# Nanobody design against a Bacteroidota monooxygenase

The target is an antibiotic biosynthesis monooxygenase from Bacteroidota, possibly a single domain of it: MKKLTIVAKLKAQKGKESETRKALEALIPITLKEEGCLEYRLHVNTDNEGEFMFYENWTSHDLWQKHMNNTHLQDFVAKMDQFVDGDIDLSTWFEG

The starting nanobody, numbered sequentially along its chain: QVQLVESGGGLVQAGASLRLSCAASGSEEEEEEFIMGWYRQAPGKQRELVAAINNDKDSVNYADSVKGRFTISRDRAKNMVYLQMNSLKPEDTAVYYCNFFAFGKRFRFGSWGQGTQVTVSS

Every structure and binding outcome here is a computed prediction, not a measurement.

## CDR2 and the CDR3 aromatics

Round 1 swaps the binder's Asn54 to Leu, at a CDR2 position with no steady target contact. Predicted affinity rises sharply, making this the current lead. Leu54 packs against the target's Gln65, and the binder's Glu33 gains contact with target His61. Leucine probably supplies nonpolar surface that asparagine lacked.

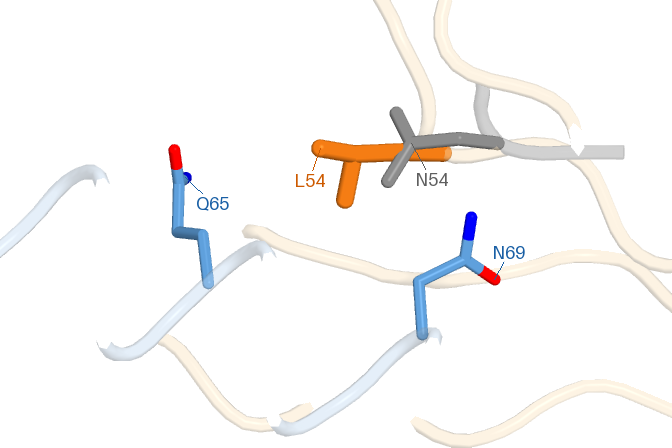
Asn54 to Leu beside target Gln65 and Asn69, with the old side chain gray, the new one orange and target residues blue. Throughout, dashed lines are the polar contacts of just the one model drawn; only those that persist from model to model count as bonds in the text.

Round 2 pairs Ala52 to Arg in CDR2 with Arg106 to Lys in CDR3. Ala52 rests on the target's Gln74, while Arg106 forms a salt bridge with its Asp89. The variant ranks far worse and is dropped. No reliable complex emerges, so contacts cannot tell us why.

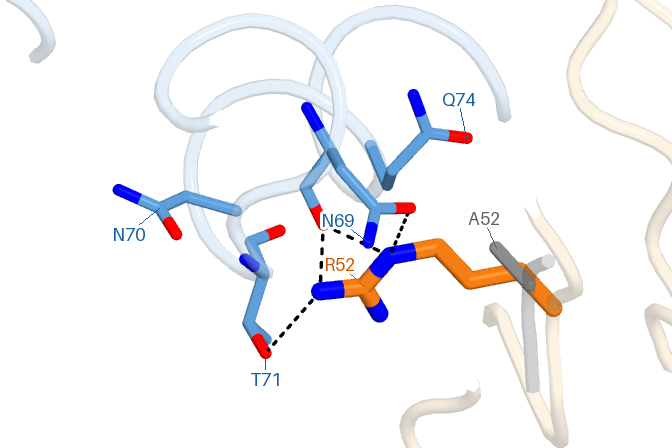
Ala52 to Arg near target Asn69, Thr71 and Gln74.

Round 3 tries Phe101 to Ala and Phe107 to Arg in CDR3. The first ring packs on target Met68, Gln74 and Val77, the second on target Ile88 and Leu90. Predicted binding is greatly reduced. Ala101 loses steady contact and Arg107 keeps only Leu90, suggesting that this greasy patch needs hydrophobic cover.

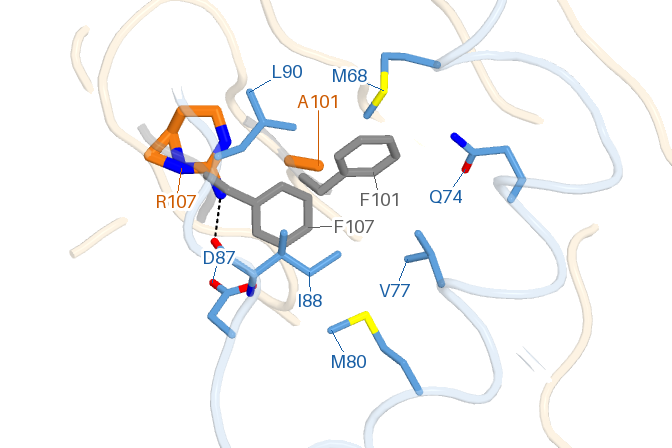
Phe101 to Ala and Phe107 to Arg, with target Met68, Val77, Ile88 and Leu90.

Round 4 makes Ala52 to Arg alone, again at the contact with target Gln74. This is a much poorer predicted binder. Arg52 hydrogen-bonds to target Asn69 and Thr71, but the binder's Ile35, Gln46 and Leu49 all lose packing. The long side chain seems to push its neighbors out of place.

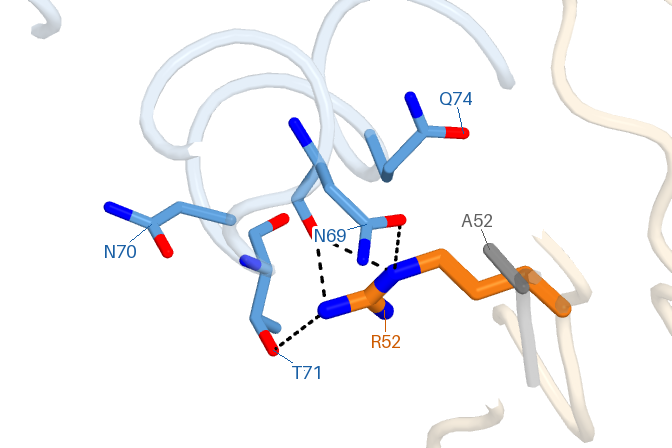
Ala52 to Arg with target Asn69, Thr71 and Gln74.

Round 5 changes Leu54 to Glu, where the leucine leans on target Gln65. Predicted affinity falls steeply. Glu54 hydrogen-bonds to Gln65, while the binder's Glu33, Ile35 and Ala52 lose packing. A charged group is apparently a poor substitute for nonpolar contact here.

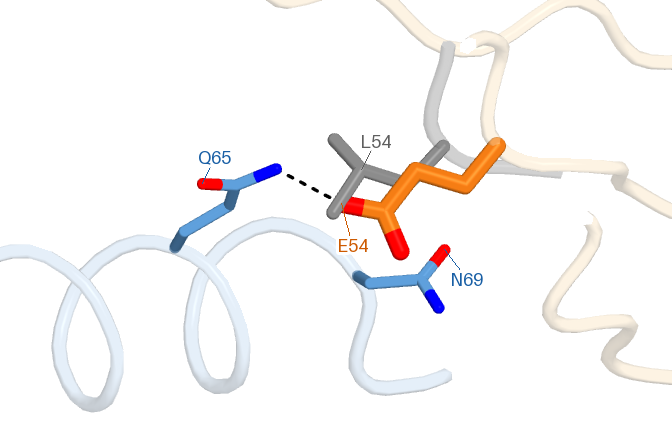
Leu54 to Glu beside target Gln65 and Asn69.

In round 6 the swap is Asn61 to Tyr, at a CDR2 residue that hydrogen-bonds to target Thr71 and the backbone of target Asn69. The design ranks far worse. Tyr61 keeps only the Thr71 bond, and the binder's Arg47 loses its salt bridge to target Asp81. The ring may be too bulky.

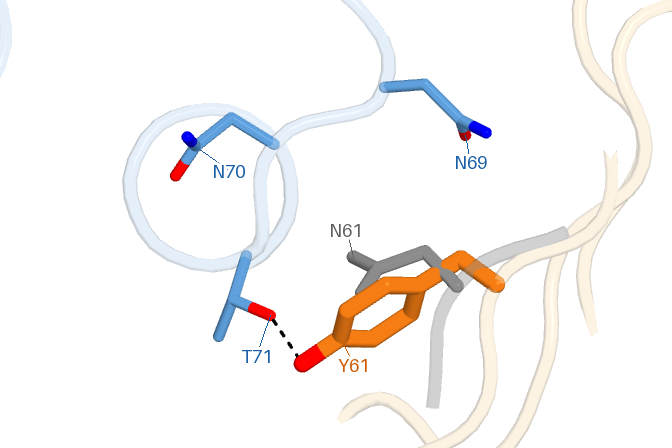
Asn61 to Tyr near target Asn69, Asn70 and Thr71.

Round 7 combines Asn61 to Ser, at those same hydrogen bonds, with Arg106 to Gly, at the salt bridge to target Asp89. Predicted binding is improved, and this becomes the current lead. Ser61 retains the bond to target Asn69, Gly106 only grazes target Leu90, and the binder's Leu49 gains packing on target Asp75. The salt bridge looks dispensable, though either swap could be behind the gain.

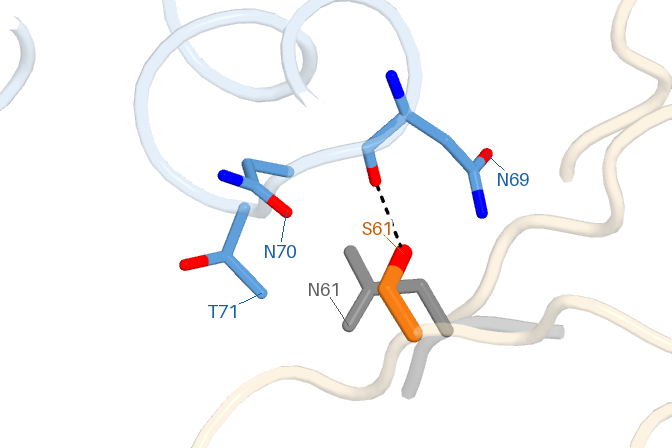
Asn61 to Ser near target Asn69, Asn70 and Thr71.

Round 8 takes Ser61 to Tyr, replacing the serine bonded to the target's Asn69 backbone. Predicted affinity decreases drastically. The complex has no dependable pose, consistent with limited room at this position.

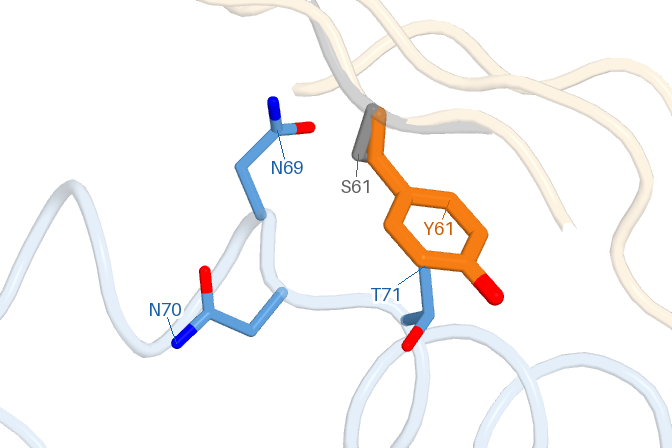
Ser61 to Tyr, overlaid on the earlier pose, near target Asn69 and Thr71.

## CDR1 and its neighbors along the target's helices

Round 9 brings Glu33 to Arg in CDR1 together with Phe101 to Tyr. Glu33 packs and hydrogen-bonds with target His61 and Gln65, and Phe101 touches target Val77. The pair ranks far worse. Arg33 holds only His61, and Tyr101 trades Val77 for target Met68. Either the reversed charge or the added hydroxyl could be disturbing the fit.

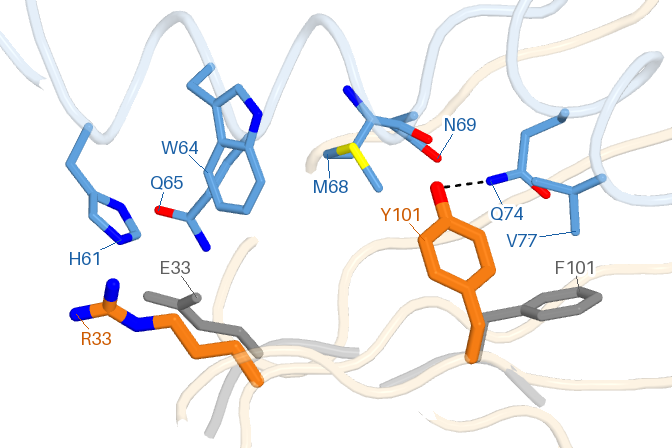
Glu33 to Arg and Phe101 to Tyr, with target His61, Gln65, Met68 and Val77.

Round 10 tests Phe107 to Tyr, on a ring that covers target Met68, Ile88 and Leu90. Predicted binding is essentially unchanged, so the current lead stays. Tyr107 keeps the same partners, suggesting that the ring does the work and the hydroxyl is tolerated.

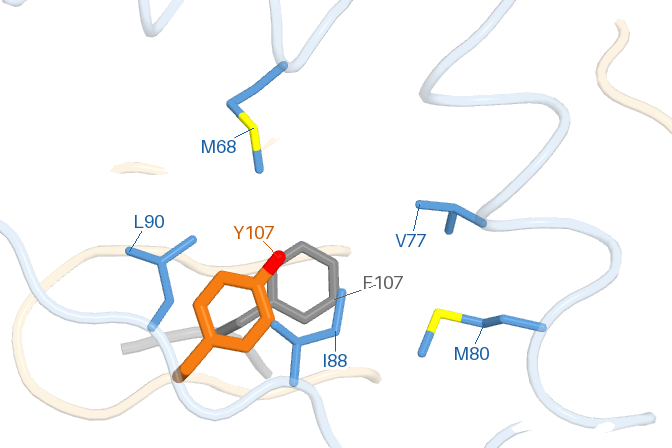
Phe107 to Tyr among target Met68, Ile88 and Leu90.

Round 11 swaps Ile35 to His in CDR1 and Ala52 to Leu. Ile35 sits against target Met68 and Asn69, and Ala52 against target Gln74. Predicted affinity falls a long way. His35 merely brushes target Gln65. Leu52 reaches Asn69 as well as Gln74, but the binder's Ser59 loses its bond to Asn69. Lost packing at 35, crowding at 52, or both may be responsible.

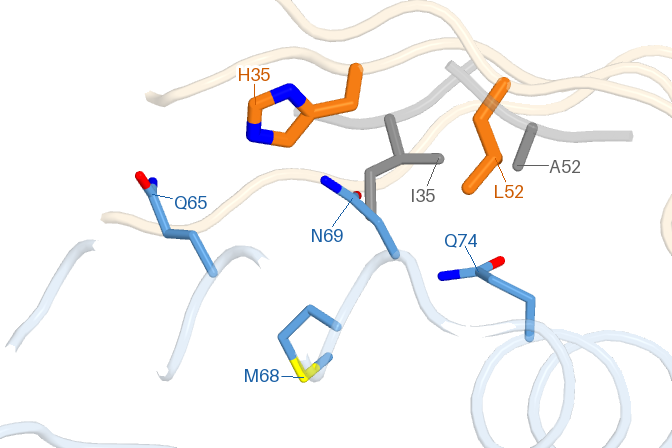
Ile35 to His and Ala52 to Leu, with target Gln65, Met68, Asn69 and Gln74.

Round 12 makes Glu33 to Leu and Phe103 to Leu. Glu33 engages target His61 and Gln65, while Phe103 in CDR3 lies on target Trp64, Gln65 and Met68. The result is a better predicted binder and takes over as the current lead. Neither leucine makes much contact, but the binder's Phe34 now packs on Gln65 and Met68, and its Phe101 regains Met68. Together, the swaps may let these rings settle onto the helix.

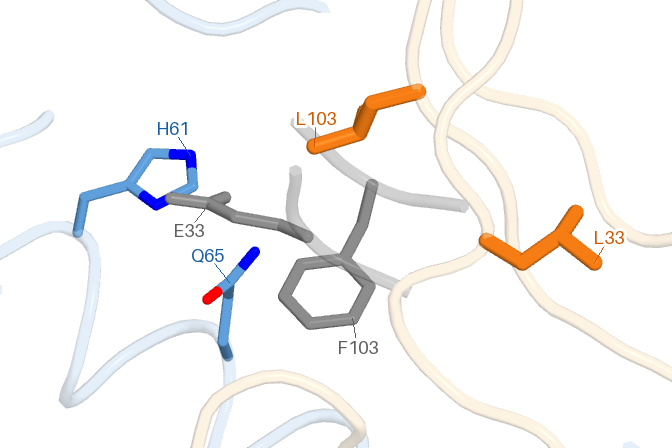
Glu33 to Leu and Phe103 to Leu near target His61 and Gln65, with the old binder overlaid on the new pose.

Round 13 tries Ile53 to Val and Leu54 to Ile in CDR2. Ile53 just skims target Asn69, whereas Leu54 packs on target Gln65, Lys66 and Asn69. Predicted affinity decreases. Val53 is equally peripheral, and Ile54 loses Lys66. Leucine's shape may fit better, although neither swap is tested alone.

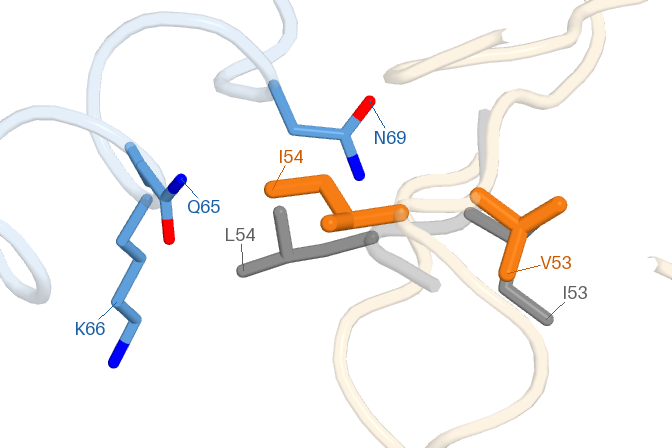
Ile53 to Val and Leu54 to Ile beside target Gln65, Lys66 and Asn69.

## The surface around the target's Met68 and Val77

Round 14 changes Phe101 to Leu and Phe109 to Ser in CDR3. Both rings touch target Val77, with Phe101 also on target Met68 and Phe109 on target Met80. The variant ranks worse. Both replacements make only glancing contact, probably because they are too small to cover this hydrophobic surface.

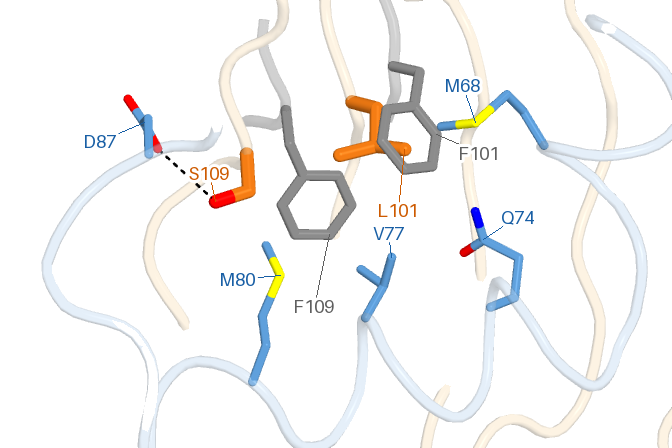
Phe101 to Leu and Phe109 to Ser, with target Met68, Val77 and Met80.

Round 15 couples Ile35 to His with Phe109 to Met. The old residues pack on target Met68 and Asn69, and on target Val77 and Met80, respectively. Predicted binding is severely reduced. Without a trustworthy pose, the contacts offer no explanation.

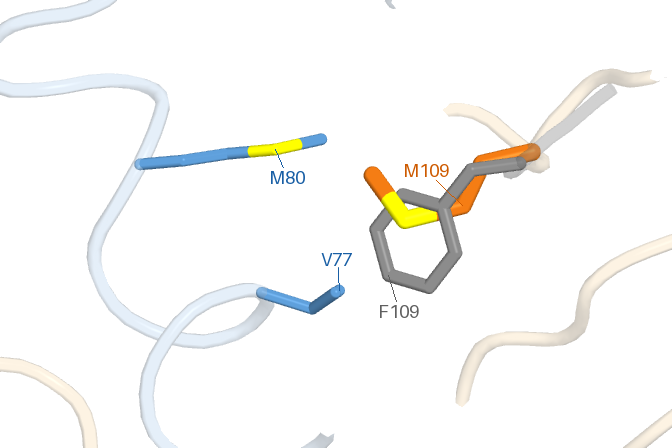
Phe109 to Met, overlaid on the earlier pose, beside target Val77 and Met80.

Round 16 swaps only Ile35 to Thr, at the contact with target Met68 and Asn69. Predicted affinity falls sharply. Thr35 loses Met68 and scarcely reaches Asn69 or target Gln74. Threonine is branched like isoleucine but smaller and polar, so this result, like the histidine variants, suggests a need for aliphatic bulk.

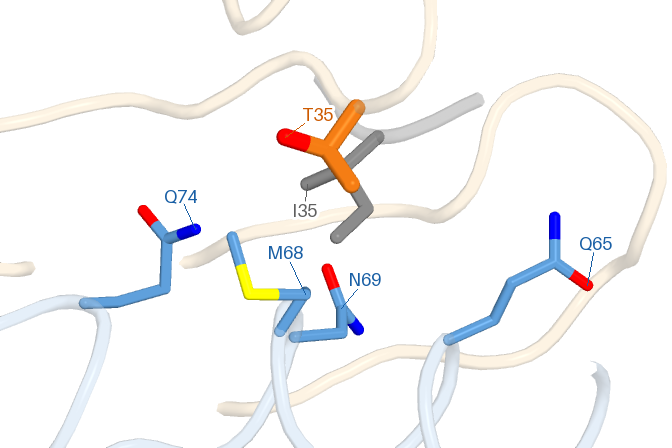
Ile35 to Thr with target Met68, Asn69 and Gln74.

Round 17 pairs Phe107 to Tyr with Phe109 to Pro. Phe107 now lies on target Trp64, Met68 and Leu90, and Phe109 on target Val77 and Met80. This is a far poorer predicted binder. Pro109 only grazes target Asp87, Tyr107 shifts to target Val77 and Ile88, and the binder's Phe34 loses packing. Since Tyr107 was neutral earlier, proline is the likelier cause, removing an aromatic ring and constraining the loop.

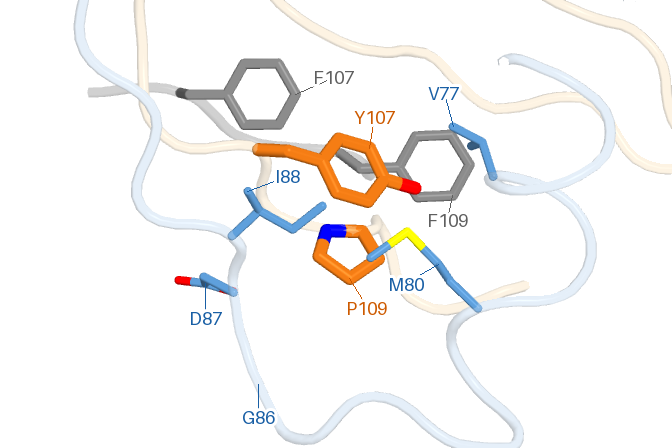
Phe107 to Tyr and Phe109 to Pro near target Val77, Asp87 and Ile88, with the old binder overlaid on the new pose.

## CDR2 around the target's Asn69

Round 18 makes Ile53 to Asn and Leu54 to Tyr, replacing a faint contact with target Asn69 and the packing on target Gln65, Lys66 and Asn69. It ranks far worse. No convincing complex forms, so any role for the ring's bulk or the new polar group remains a guess.

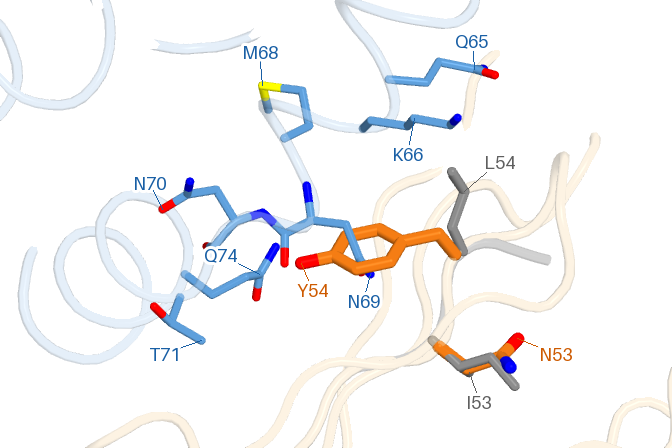
Ile53 to Asn and Leu54 to Tyr, overlaid on the earlier pose, near target Gln65, Lys66 and Asn69.

Round 19 swaps Ser59 to Tyr and Ser61 to Tyr, two CDR2 residues hydrogen-bonded to target Asn69. Predicted binding is greatly reduced. The pose is again uncertain. Tyr61 alone was already damaging, so little can be learned about position 59.

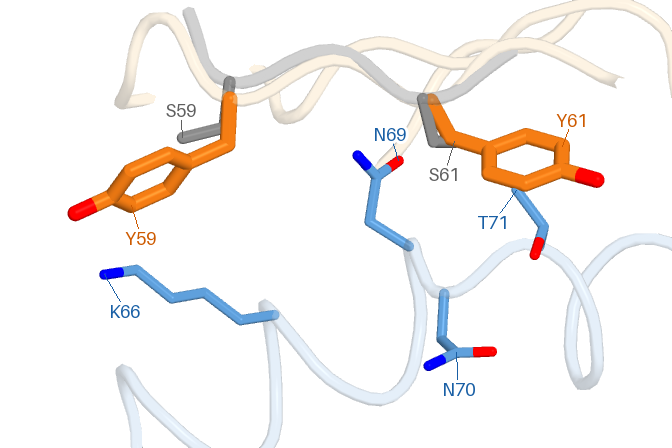
Ser59 to Tyr and Ser61 to Tyr, overlaid on the earlier pose, near target Asn69 and Thr71.

## What this target wants

The best design is the one from round 12, carrying Glu33 to Leu, Asn54 to Leu, Asn61 to Ser, Phe103 to Leu and Arg106 to Gly. It ranks far better than the start and has a confidently predicted interface.

Its sequence: QVQLVESGGGLVQAGASLRLSCAASGSEEEEELFIMGWYRQAPGKQRELVAAILNDKDSVSYADSVKGRFTISRDRAKNMVYLQMNSLKPEDTAVYYCNFFALGKGFRFGSWGQGTQVTVSS

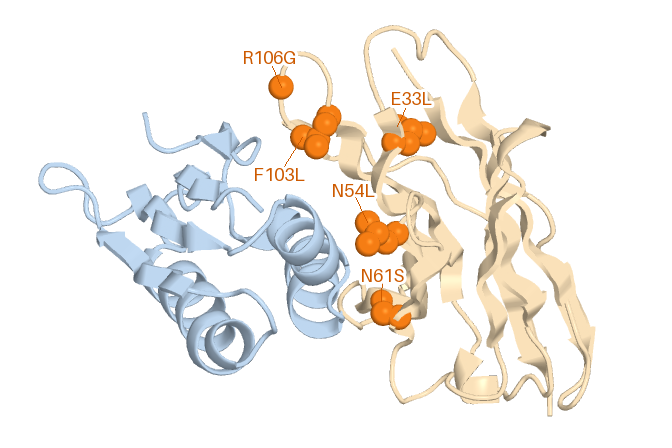
The final complex, with the target pale blue, the binder pale orange and side chains that differ from the start as orange spheres.

The predictions favor hydrophobic cover over the target's Trp64, Met68, Val77, Met80 and Leu90. The binder supplies it through Ile35 and phenylalanines at 34, 101, 107 and 109, with tyrosine tolerated at 107 in an earlier lead. In CDR2, they favor leucine at 54 against target Gln65, Lys66 and Asn69, a small residue at 52 against target Gln74, and a compact hydrogen-bonding residue at 61 beside Asn69.

The binder's framework contributes too. Tyr39 hydrogen-bonds to target Gln74, Arg47 pairs with target Asp81, and Gln46, Leu49 and Trp112 pack on the same helical stretch, though none of these was varied.

The predictions argue against bulk at binder positions 52 and 61, polar replacements at 35 and 54, and giving up the aromatic rings at 101, 107 and 109. They also disfavor new hydrogen bonds that come at the cost of the surrounding packing.